The target was a CbrC family protein, or possibly one domain of it, with the following sequence: MPFPVFKYHPDPFKTKIFKRRDAAVVCPCCEKETFVTYEGPFYSVEEVENLCPGCIASGAAAKKFDGAFQDSESADEVSDPEKLEELTCRTPGYCGWQQEYWRAHCDDYCAFLGCVGWRELEEMGLTAEVSEDPGLDAWFKENLTGLSNGGSLQGYLFQCLHCGKHLLHIDCD

The site combined helices, strands and loops, and the starting binder was a nanobody of 114 residues: QVQLVESGGGLVQAGGSLRLSCAASGSLSSSNTVGWYRQAPGKQRELVAAIYGGGFTNYADSVKGRFTLSRDNAKNTVYLQMNSLKPEDTAVYYCNVLGFGEYWGQGTQVTVSS

The predicted pose of the binder on its target:
């Protein structure tokens, strides 16, 4: 089976939200063996581990366990409820220090590209662009040079799928 | 310093095809996100197609099925094959590579006549 496509999380091995395993484990959703398991948050009453990528992409995991990969209150509003459903039920999440947040632009959710600090933003040429985001908290704007990937002040990089603009979410440990 | 050079634009009749190239003068990793954008007069720049490090390719709804993005890392080049061109595809087309600074080339003009 080919690895599924996640438009809101398009490079999930780079972000390390999936783990490639040396030995197979059983996915609790489809009850089949997998060498690739989801390592991110999944919000459900029942504790669920080792979900395979296919059960995420199809929405089978969210349905079987009545769960979600994002909190719907922790994402920007968009007008099409099917986009929220894709984000919460069929998109692998990411790991943050605090409650994860999902940025939107052009009335659609952005693609999560990974964790960044100031150094990474400089290397990408994105410092001016992300500093101009009116949706970014003023304190964070004033302290952007303190971003450190894996450090106390963490950036999470997003890209609009329509205009290509880059946005940040920021949290701290 | 990386330089990006767009080429392949021109004047074409509706229904025709063009292939745009984005050549990079530096090393272009398969992990780099590469996007094609376009801007028509009086409109905002919009994303046309992007290829991400994991191989996901995003296409704008208006071009899906007609345009194909491909990457040749050995040549440090990204291609946009544009088929079944329509007058509304008329724009200046730009490529951008995330991780090579905020570099926008001069772009390449595509004009589709009816």
């Amino acid at each position: 089976m080919p690895f599924p496509v996640f438009k809101y999380h398009p490079d999930p091995f780079k972000t390390k939200i999936f783990k490639r395993r040396d030995a197979a484990v059983v996915c609790p959703c489809c009850e089949k063996e997998t060498f690739v398991t989801y390592e991110g948050p999944f919000y459900s009453v029942e504790e669920v581990e080792n979900l395979c990528p296919g059960c995420i992409a199809s929405g089978a995991a969210a349905k079987k366990f009545d769960g979600a990969f994002q909190d719907s209150e922790s994402a920007d509003e968009v007008s099409d409820p099917e986009k929220l459903e894709e984000l919460t039920c069929r998109t692998p999440g990411y790991c943050g220090w605090q409650q994860e947040y999902w940025r939107a632009h052009c009335d659609d959710y952005c693609a999560f590209l990974g964790c960044v600090g100031w150094r990474e933003l400089e290397e990408m040429g994105l410092t001016a662009e992300v500093s101009e985001d009116p949706g970014l908290d003023a304190w964070f704007k004033e302290n952007l040079t303190g971003l450190s990937n894996g450090g106390s002040l963490q950036g999470y990089l997003f890209q609009c799928l329509h205009c290509g603009k880059h946005l940040l979410h920021i949290d701290c440990d | 310093q990386v330089q990006l050079v767009e080429s392949g634009g021109g004047l074409v009749q509706a229904g025709g095809s063009l292939r745009l190239s984005c050549a990079a003068s530096g090393s272009l990793s398969s992990s780099n996100t590469v996007g094609w954008y376009r801007q028509a007069p009086g409109k905002q720049r919009e994303l046309v197609a992007a290829i991400y490090g994991g191989g996901f390719t995003n296409y704008a709804d208006s071009v899906k099925g007609r345009f194909t993005l491909s990457r040749d890392n050995a040549k440090n080049t990204v291609y946009l094959q544009m088929n079944s061109l329509k007058p509304e595809d008329t724009a200046v087309y730009y490529c951008n590579v995330l991780g090579f600074g905020e570099y926008w080339g001069q772009g390449t003009q595509v004009t589709v006549s009816s």

Both chains are numbered sequentially, with no antibody numbering scheme. The site took in target residues between Val5 and Lys14, the strand residue Leu113, a largely helical stretch from Glu123 to Glu129, and the strand and loop residues between Gln159 and His166. All structures and outcomes were computed rather than measured.

In the starting model, the binder's framework residue Tyr37 hydrogen-bonded to target Gln159, and binder Leu47 paired its backbone with that of target His162. Among the binder's complementarity-determining regions (CDRs), CDR2 contributed Tyr52, Phe56 and Asn58, and CDR3 contributed Leu98. Each round edited the best design so far, termed the parent sequence.

The first round tested Gly53Val+Gly54Ser in CDR2, where both glycines had grazed target Asp11 and Gly54 had also brushed Pro10. Introduced into this binder, the pair was a predicted setback for binding. The variant could not be placed reliably on the target, and this round alone could not separate the two edits.

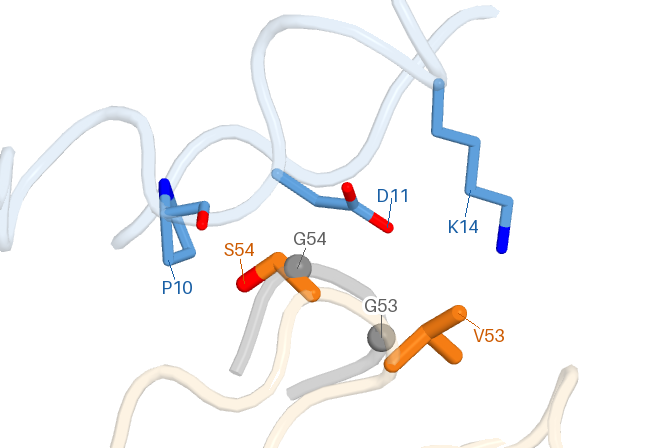
Gly53Val+Gly54Ser is laid onto the earlier pose, with old side chains in gray, new ones in orange, and target Pro10, Asp11 and Lys14 in blue. Only one of the repeated predictions is pictured each time, with dashes for its possible hydrogen bonds; only those that persist from model to model count as bonds in the text.

The second round tested Gly53Val alone, replacing the glycine beside target Asp11. With this edit in place, the binder was predicted to underperform the parent sequence. No dependable complex emerged. Valine was thus unfavorable by itself, perhaps because its branched side chain needs more room and permits fewer backbone shapes than glycine.

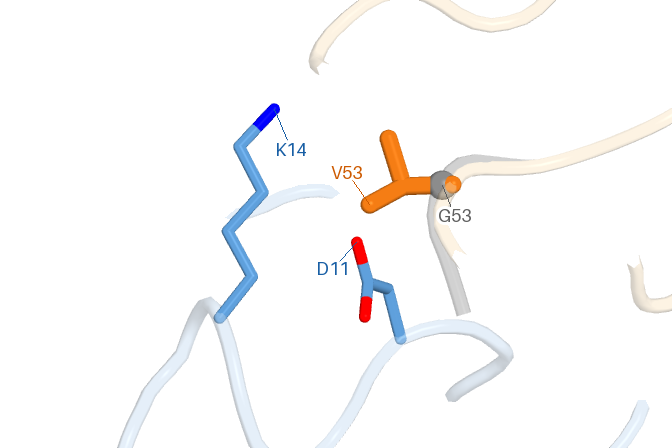
Gly53Val is overlaid on the earlier pose near target Asp11 and Lys14.

In the third round, Leu98Ala+Gly101Glu altered CDR3. Leu98 had rested against target Met124 and Leu126, while Gly101 had skimmed target Glu123, Met124 and Gly125. Per the model, binding moved downward relative to the parent sequence. The binder's placement was uncertain; lost hydrophobic contact or a new negative charge near Glu123 could each have been responsible.

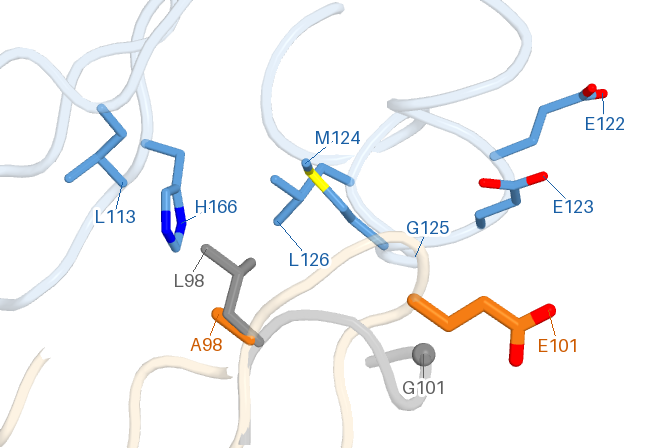
Leu98Ala+Gly101Glu is laid onto the earlier pose, with target residues including Glu123, Met124, Gly125 and Leu126.

The fourth round introduced Phe100Trp at a CDR3 residue that had made only glancing contact with target Glu123. There was reason to expect that the edit made binding weaker. The model settled on no clear arrangement, and the phenylalanine's sparse contacts did not explain the loss.

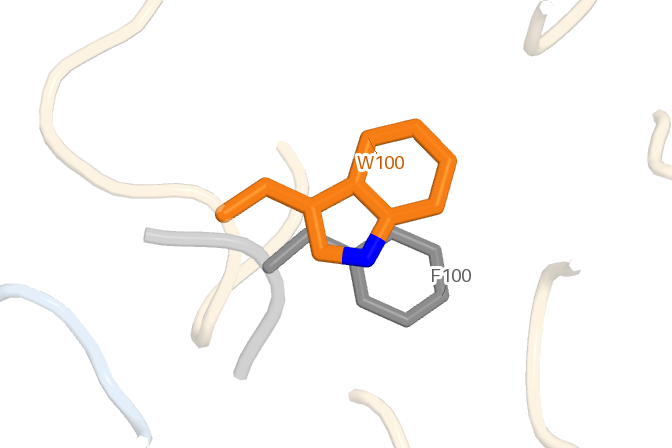
Phe100Trp is shown with no target residue near enough to be drawn.

The fifth round tested Gly101Phe, at the glycine bordering target Glu123, Met124 and Gly125. The edit was a setback for modelled binding. No trustworthy complex was obtained. Both variants with a larger residue here had fared worse, suggesting limited room or a need for glycine's flexibility, although only phenylalanine was tested alone.

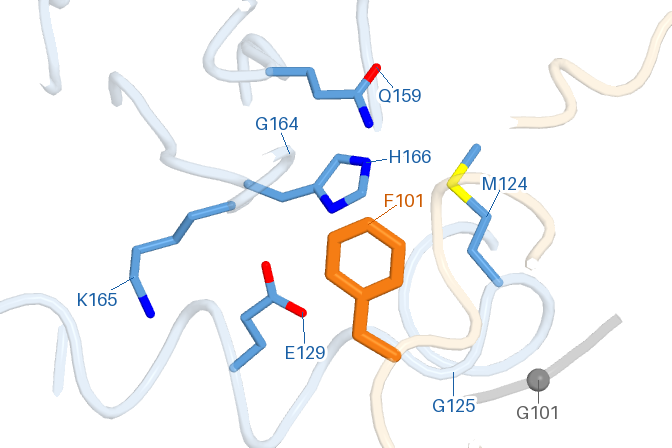
Gly101Phe is overlaid on the earlier pose among target residues including Met124, Gly125, Glu129 and His166.

In the sixth round, Tyr52Ser replaced a CDR2 side chain that had lain against target Pro10 and Leu113 and hydrogen-bonded to Gln159. With serine in place, the modelled binder appeared to underperform the parent sequence. Its position on the target was unresolved. Serine retains a hydroxyl, but probably lacked the reach and broad nonpolar face of tyrosine.

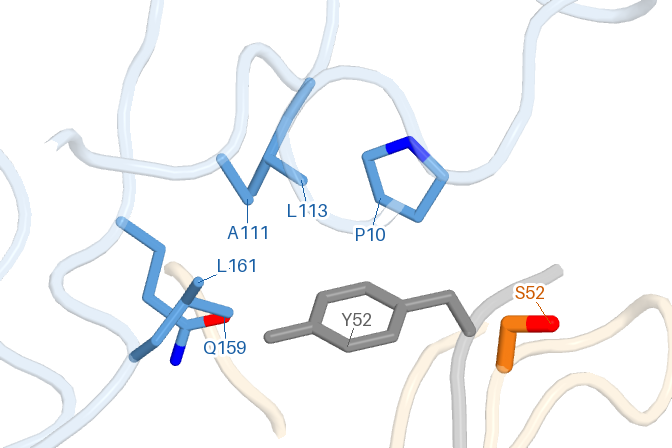
Tyr52Ser is laid onto the earlier pose beside target Pro10, Leu113 and Gln159.

The seventh round combined Gly54Ser+Gly99Glu. Gly54 had lightly touched target Pro10 and Asp11, and Gly99, in CDR3, had brushed target Glu123 and Met124. Per the model, binding moved upward, and this variant became the parent sequence. Ser54 hydrogen-bonded to the backbone of Pro10, while Glu99 formed a salt bridge with target Lys14. Marginal contacts had given way to complementary polar ones, either of which might have supplied the gain.

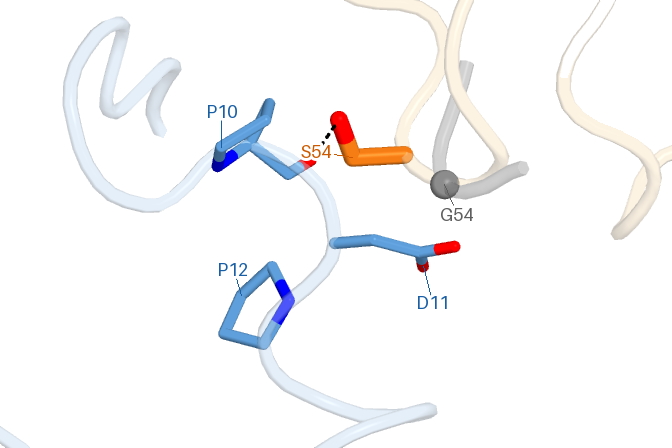
Gly54Ser is shown with target Pro10, Asp11 and Pro12.

The eighth round tested Asn32Leu+Phe56Ser. Asn32, in CDR1, had no persistent contact with the target, whereas Phe56 had leaned on target Val5, Lys7 and Pro10. There was reason to expect that the pair made binding much weaker. With no reliable complex to inspect, the loss could not be assigned to either edit; a change in the shape of either loop was possible.

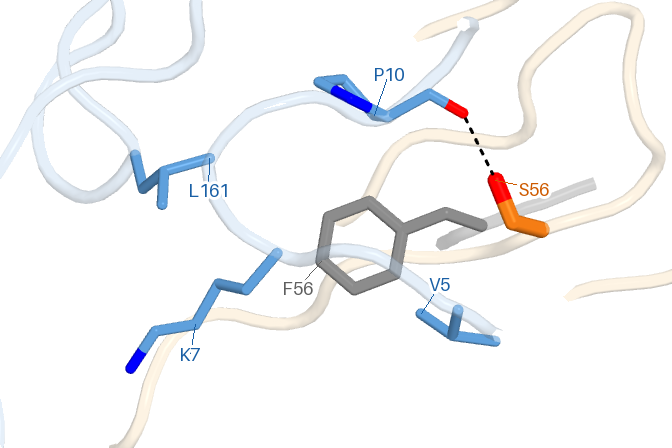
Phe56Ser is shown with target Val5, Lys7, Pro10 and Leu161.

In the ninth round, Phe56Gly removed the same ring from target Val5, Lys7 and Pro10. Introduced into this binder, it was a large improvement for predicted binding and was carried forward. Gly56 merely grazed Pro10, but other contacts shifted. Binder Tyr52 now lay against target Asp11, Ser54 hydrogen-bonded to that aspartate, and Leu47 regained its backbone bond with target His162. In exchange, the binder lost the contact of Leu47 with target Gly164, along with the hydrogen bonds from Tyr52 to target Gln159 and from Asn58 to the backbone of target Leu161.

Glycine may have let CDR2 settle more closely around Asp11. The ring was evidently dispensable, so the preceding round's loss more likely arose from Asn32Leu or from serine lacking glycine's backbone freedom.

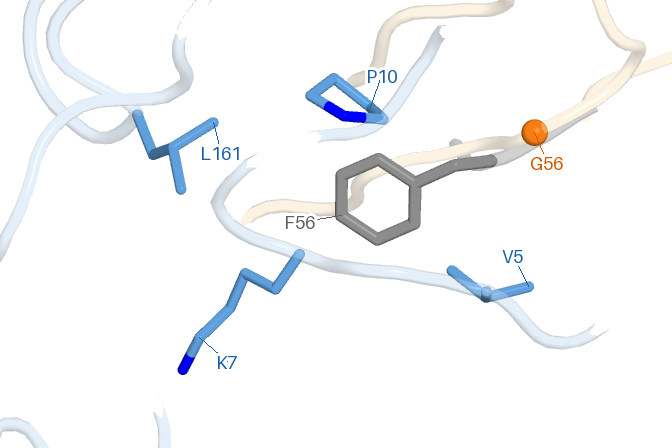
Phe56Gly is shown with target Val5, Lys7, Pro10 and Leu161.

The tenth round introduced Tyr52Trp+Phe100Trp, where Tyr52 had rested on target Pro10 and Asp11 and Phe100 had skimmed target Glu123. With both edits in place, the binder was predicted to fall far short of the parent sequence. It could not be positioned with confidence. The larger ring may have crowded position 52, but Phe100Trp had already been unfavorable alone, so the share of each remained unknown.

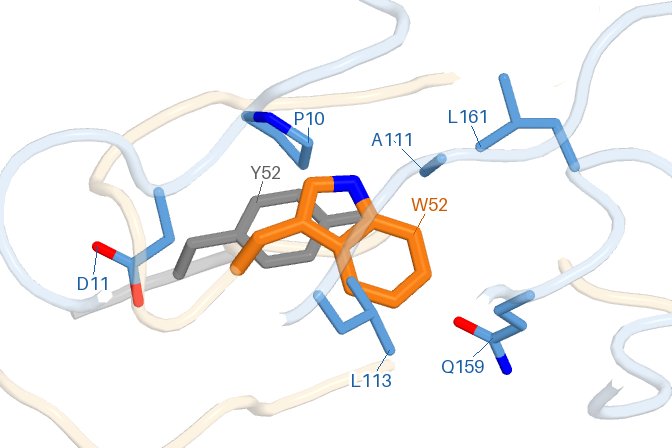
Tyr52Trp is overlaid on the earlier pose, with target residues including Pro10, Asp11, Leu113 and Gln159.

The eleventh round tested Phe100Tyr, adding a hydroxyl to the ring that brushed target Glu123. Per the model, binding moved neither appreciably up nor down, and the parent sequence was retained. Tyr100 made the same faint contact, while binder Leu98 lost its contact with target His166. The position seemed to tolerate a ring of similar size more readily than tryptophan.

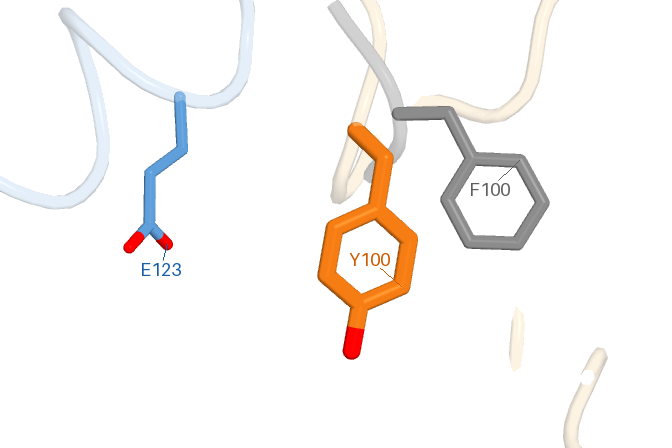
Phe100Tyr is shown beside target Glu123.

In the twelfth round, Thr33Tyr replaced a CDR1 residue that had just reached target Asp11 and Lys14. There was reason to expect that the edit made binding much weaker. No convincing complex emerged. A bulky ring here may have intruded where binder Ser54 and Glu99 engaged those same charged residues.

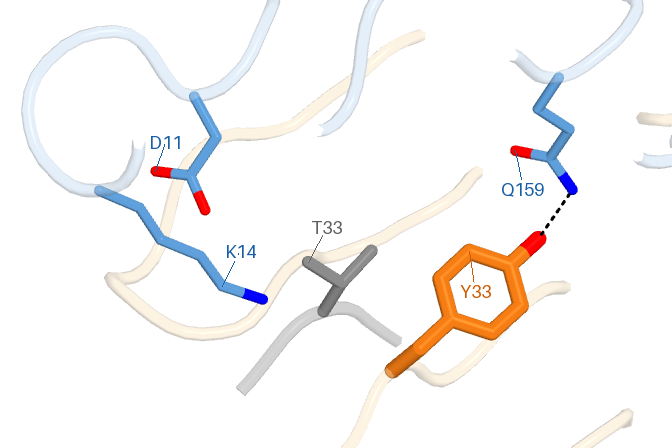
Thr33Tyr is shown with target Asp11, Lys14 and Gln159.

The thirteenth round tested Glu99Gly, returning the partner of target Lys14 to its starting identity. Introduced into this binder, the edit was a large setback for predicted binding. The salt bridge disappeared, and Gly99 only grazed target Met124, Leu126 and His166. Elsewhere, binder Tyr37 gained contact with target Gly164, and binder Asn58 lost contact with target Lys7. This reversion isolated the value of Glu99, which most plausibly lay in its charge pairing.

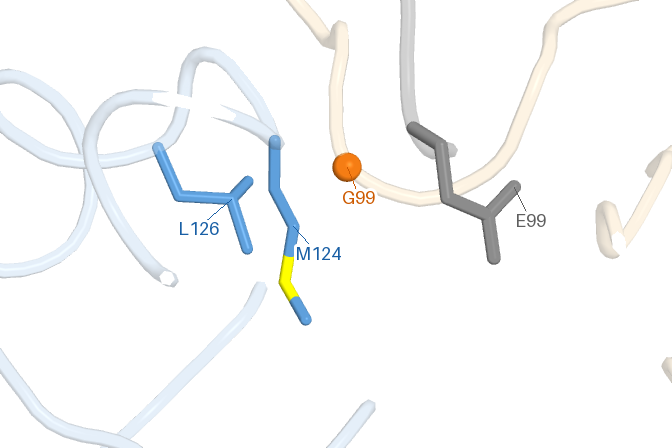
Glu99Gly is shown near target Met124 and Leu126, with the old binder laid onto the new pose.

The fourteenth round introduced Tyr52Ala at the ring lying against target Pro10 and Asp11. With alanine in place, the modelled binder appeared to underperform the parent sequence by a wide margin. Its placement was uncertain. Together with the serine result, this suggested that a small side chain, polar or not, could not replace the tyrosine's contact surface.

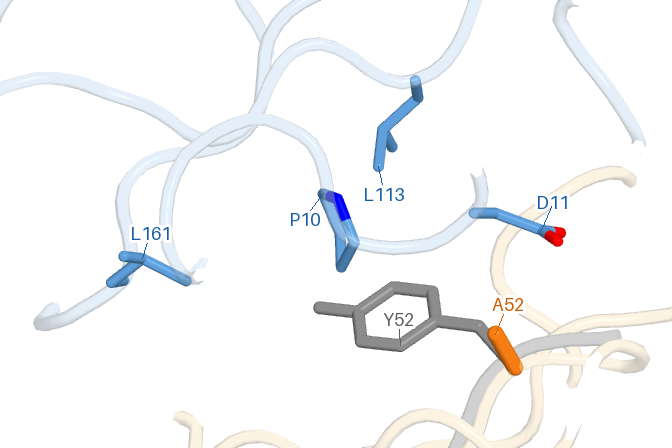
Tyr52Ala is laid onto the earlier pose near target Pro10, Asp11, Leu113 and Leu161.

The fifteenth round tested Glu102His in CDR3, where the glutamate's backbone had hydrogen-bonded to that of target Met124. Per the model, binding moved upward relative to the parent sequence, and the edit was kept. His102 preserved the backbone bond and also rested against target Leu126 and His166. Its flat, largely uncharged ring probably suited this partly nonpolar patch better than a carboxylate did.

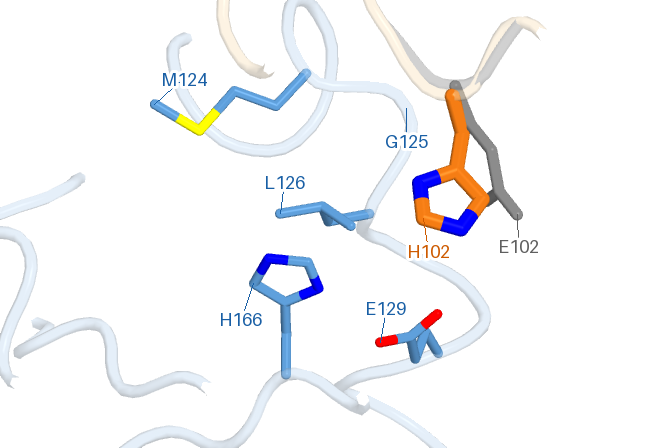
Glu102His is shown with target Met124, Gly125, Leu126, Glu129 and His166.

The best design overall carried Gly54Ser+Phe56Gly+Gly99Glu+Glu102His: QVQLVESGGGLVQAGGSLRLSCAASGSLSSSNTVGWYRQAPGKQRELVAAIYGSGGTNYADSVKGRFTLSRDNAKNTVYLQMNSLKPEDTAVYYCNVLEFGHYWGQGTQVTVSS

It was predicted to bind far better than the starting nanobody, and its interface was modelled with confidence. Target Asp11 took hydrogen bonds from the backbones of binder Gly53 and Ser54 and from the serine's hydroxyl, which also reached the backbone of target Phe13.

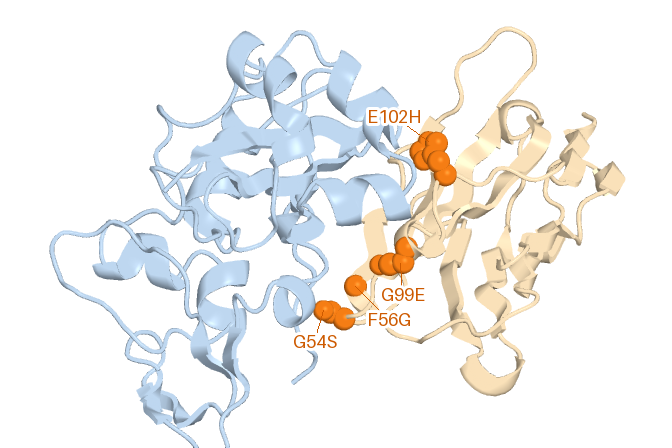
The final complex is shown with the target in pale blue, the binder in pale orange, and side chains that differ from the start as orange spheres.

Taken together, the predictions favored a compact CDR2 fitted around target Asp11: tyrosine at binder position 52 to cover target Pro10 and Leu113, glycines at 53 and 56, and a small hydrogen-bond donor at 54, although that serine was never tested alone. In CDR3 they favored an acidic residue at 99 facing target Lys14 and histidine at 102 against target Leu126 and His166, with hydrophobic Leu98 retained on target Met124. Binder Tyr37, Leu47 and Asn58 completed the modelled interface but were never varied. The predictions argued against shrinking Tyr52, removing the glutamate at 99, adding bulk at 33, 53 or 101, and placing tryptophan at 100.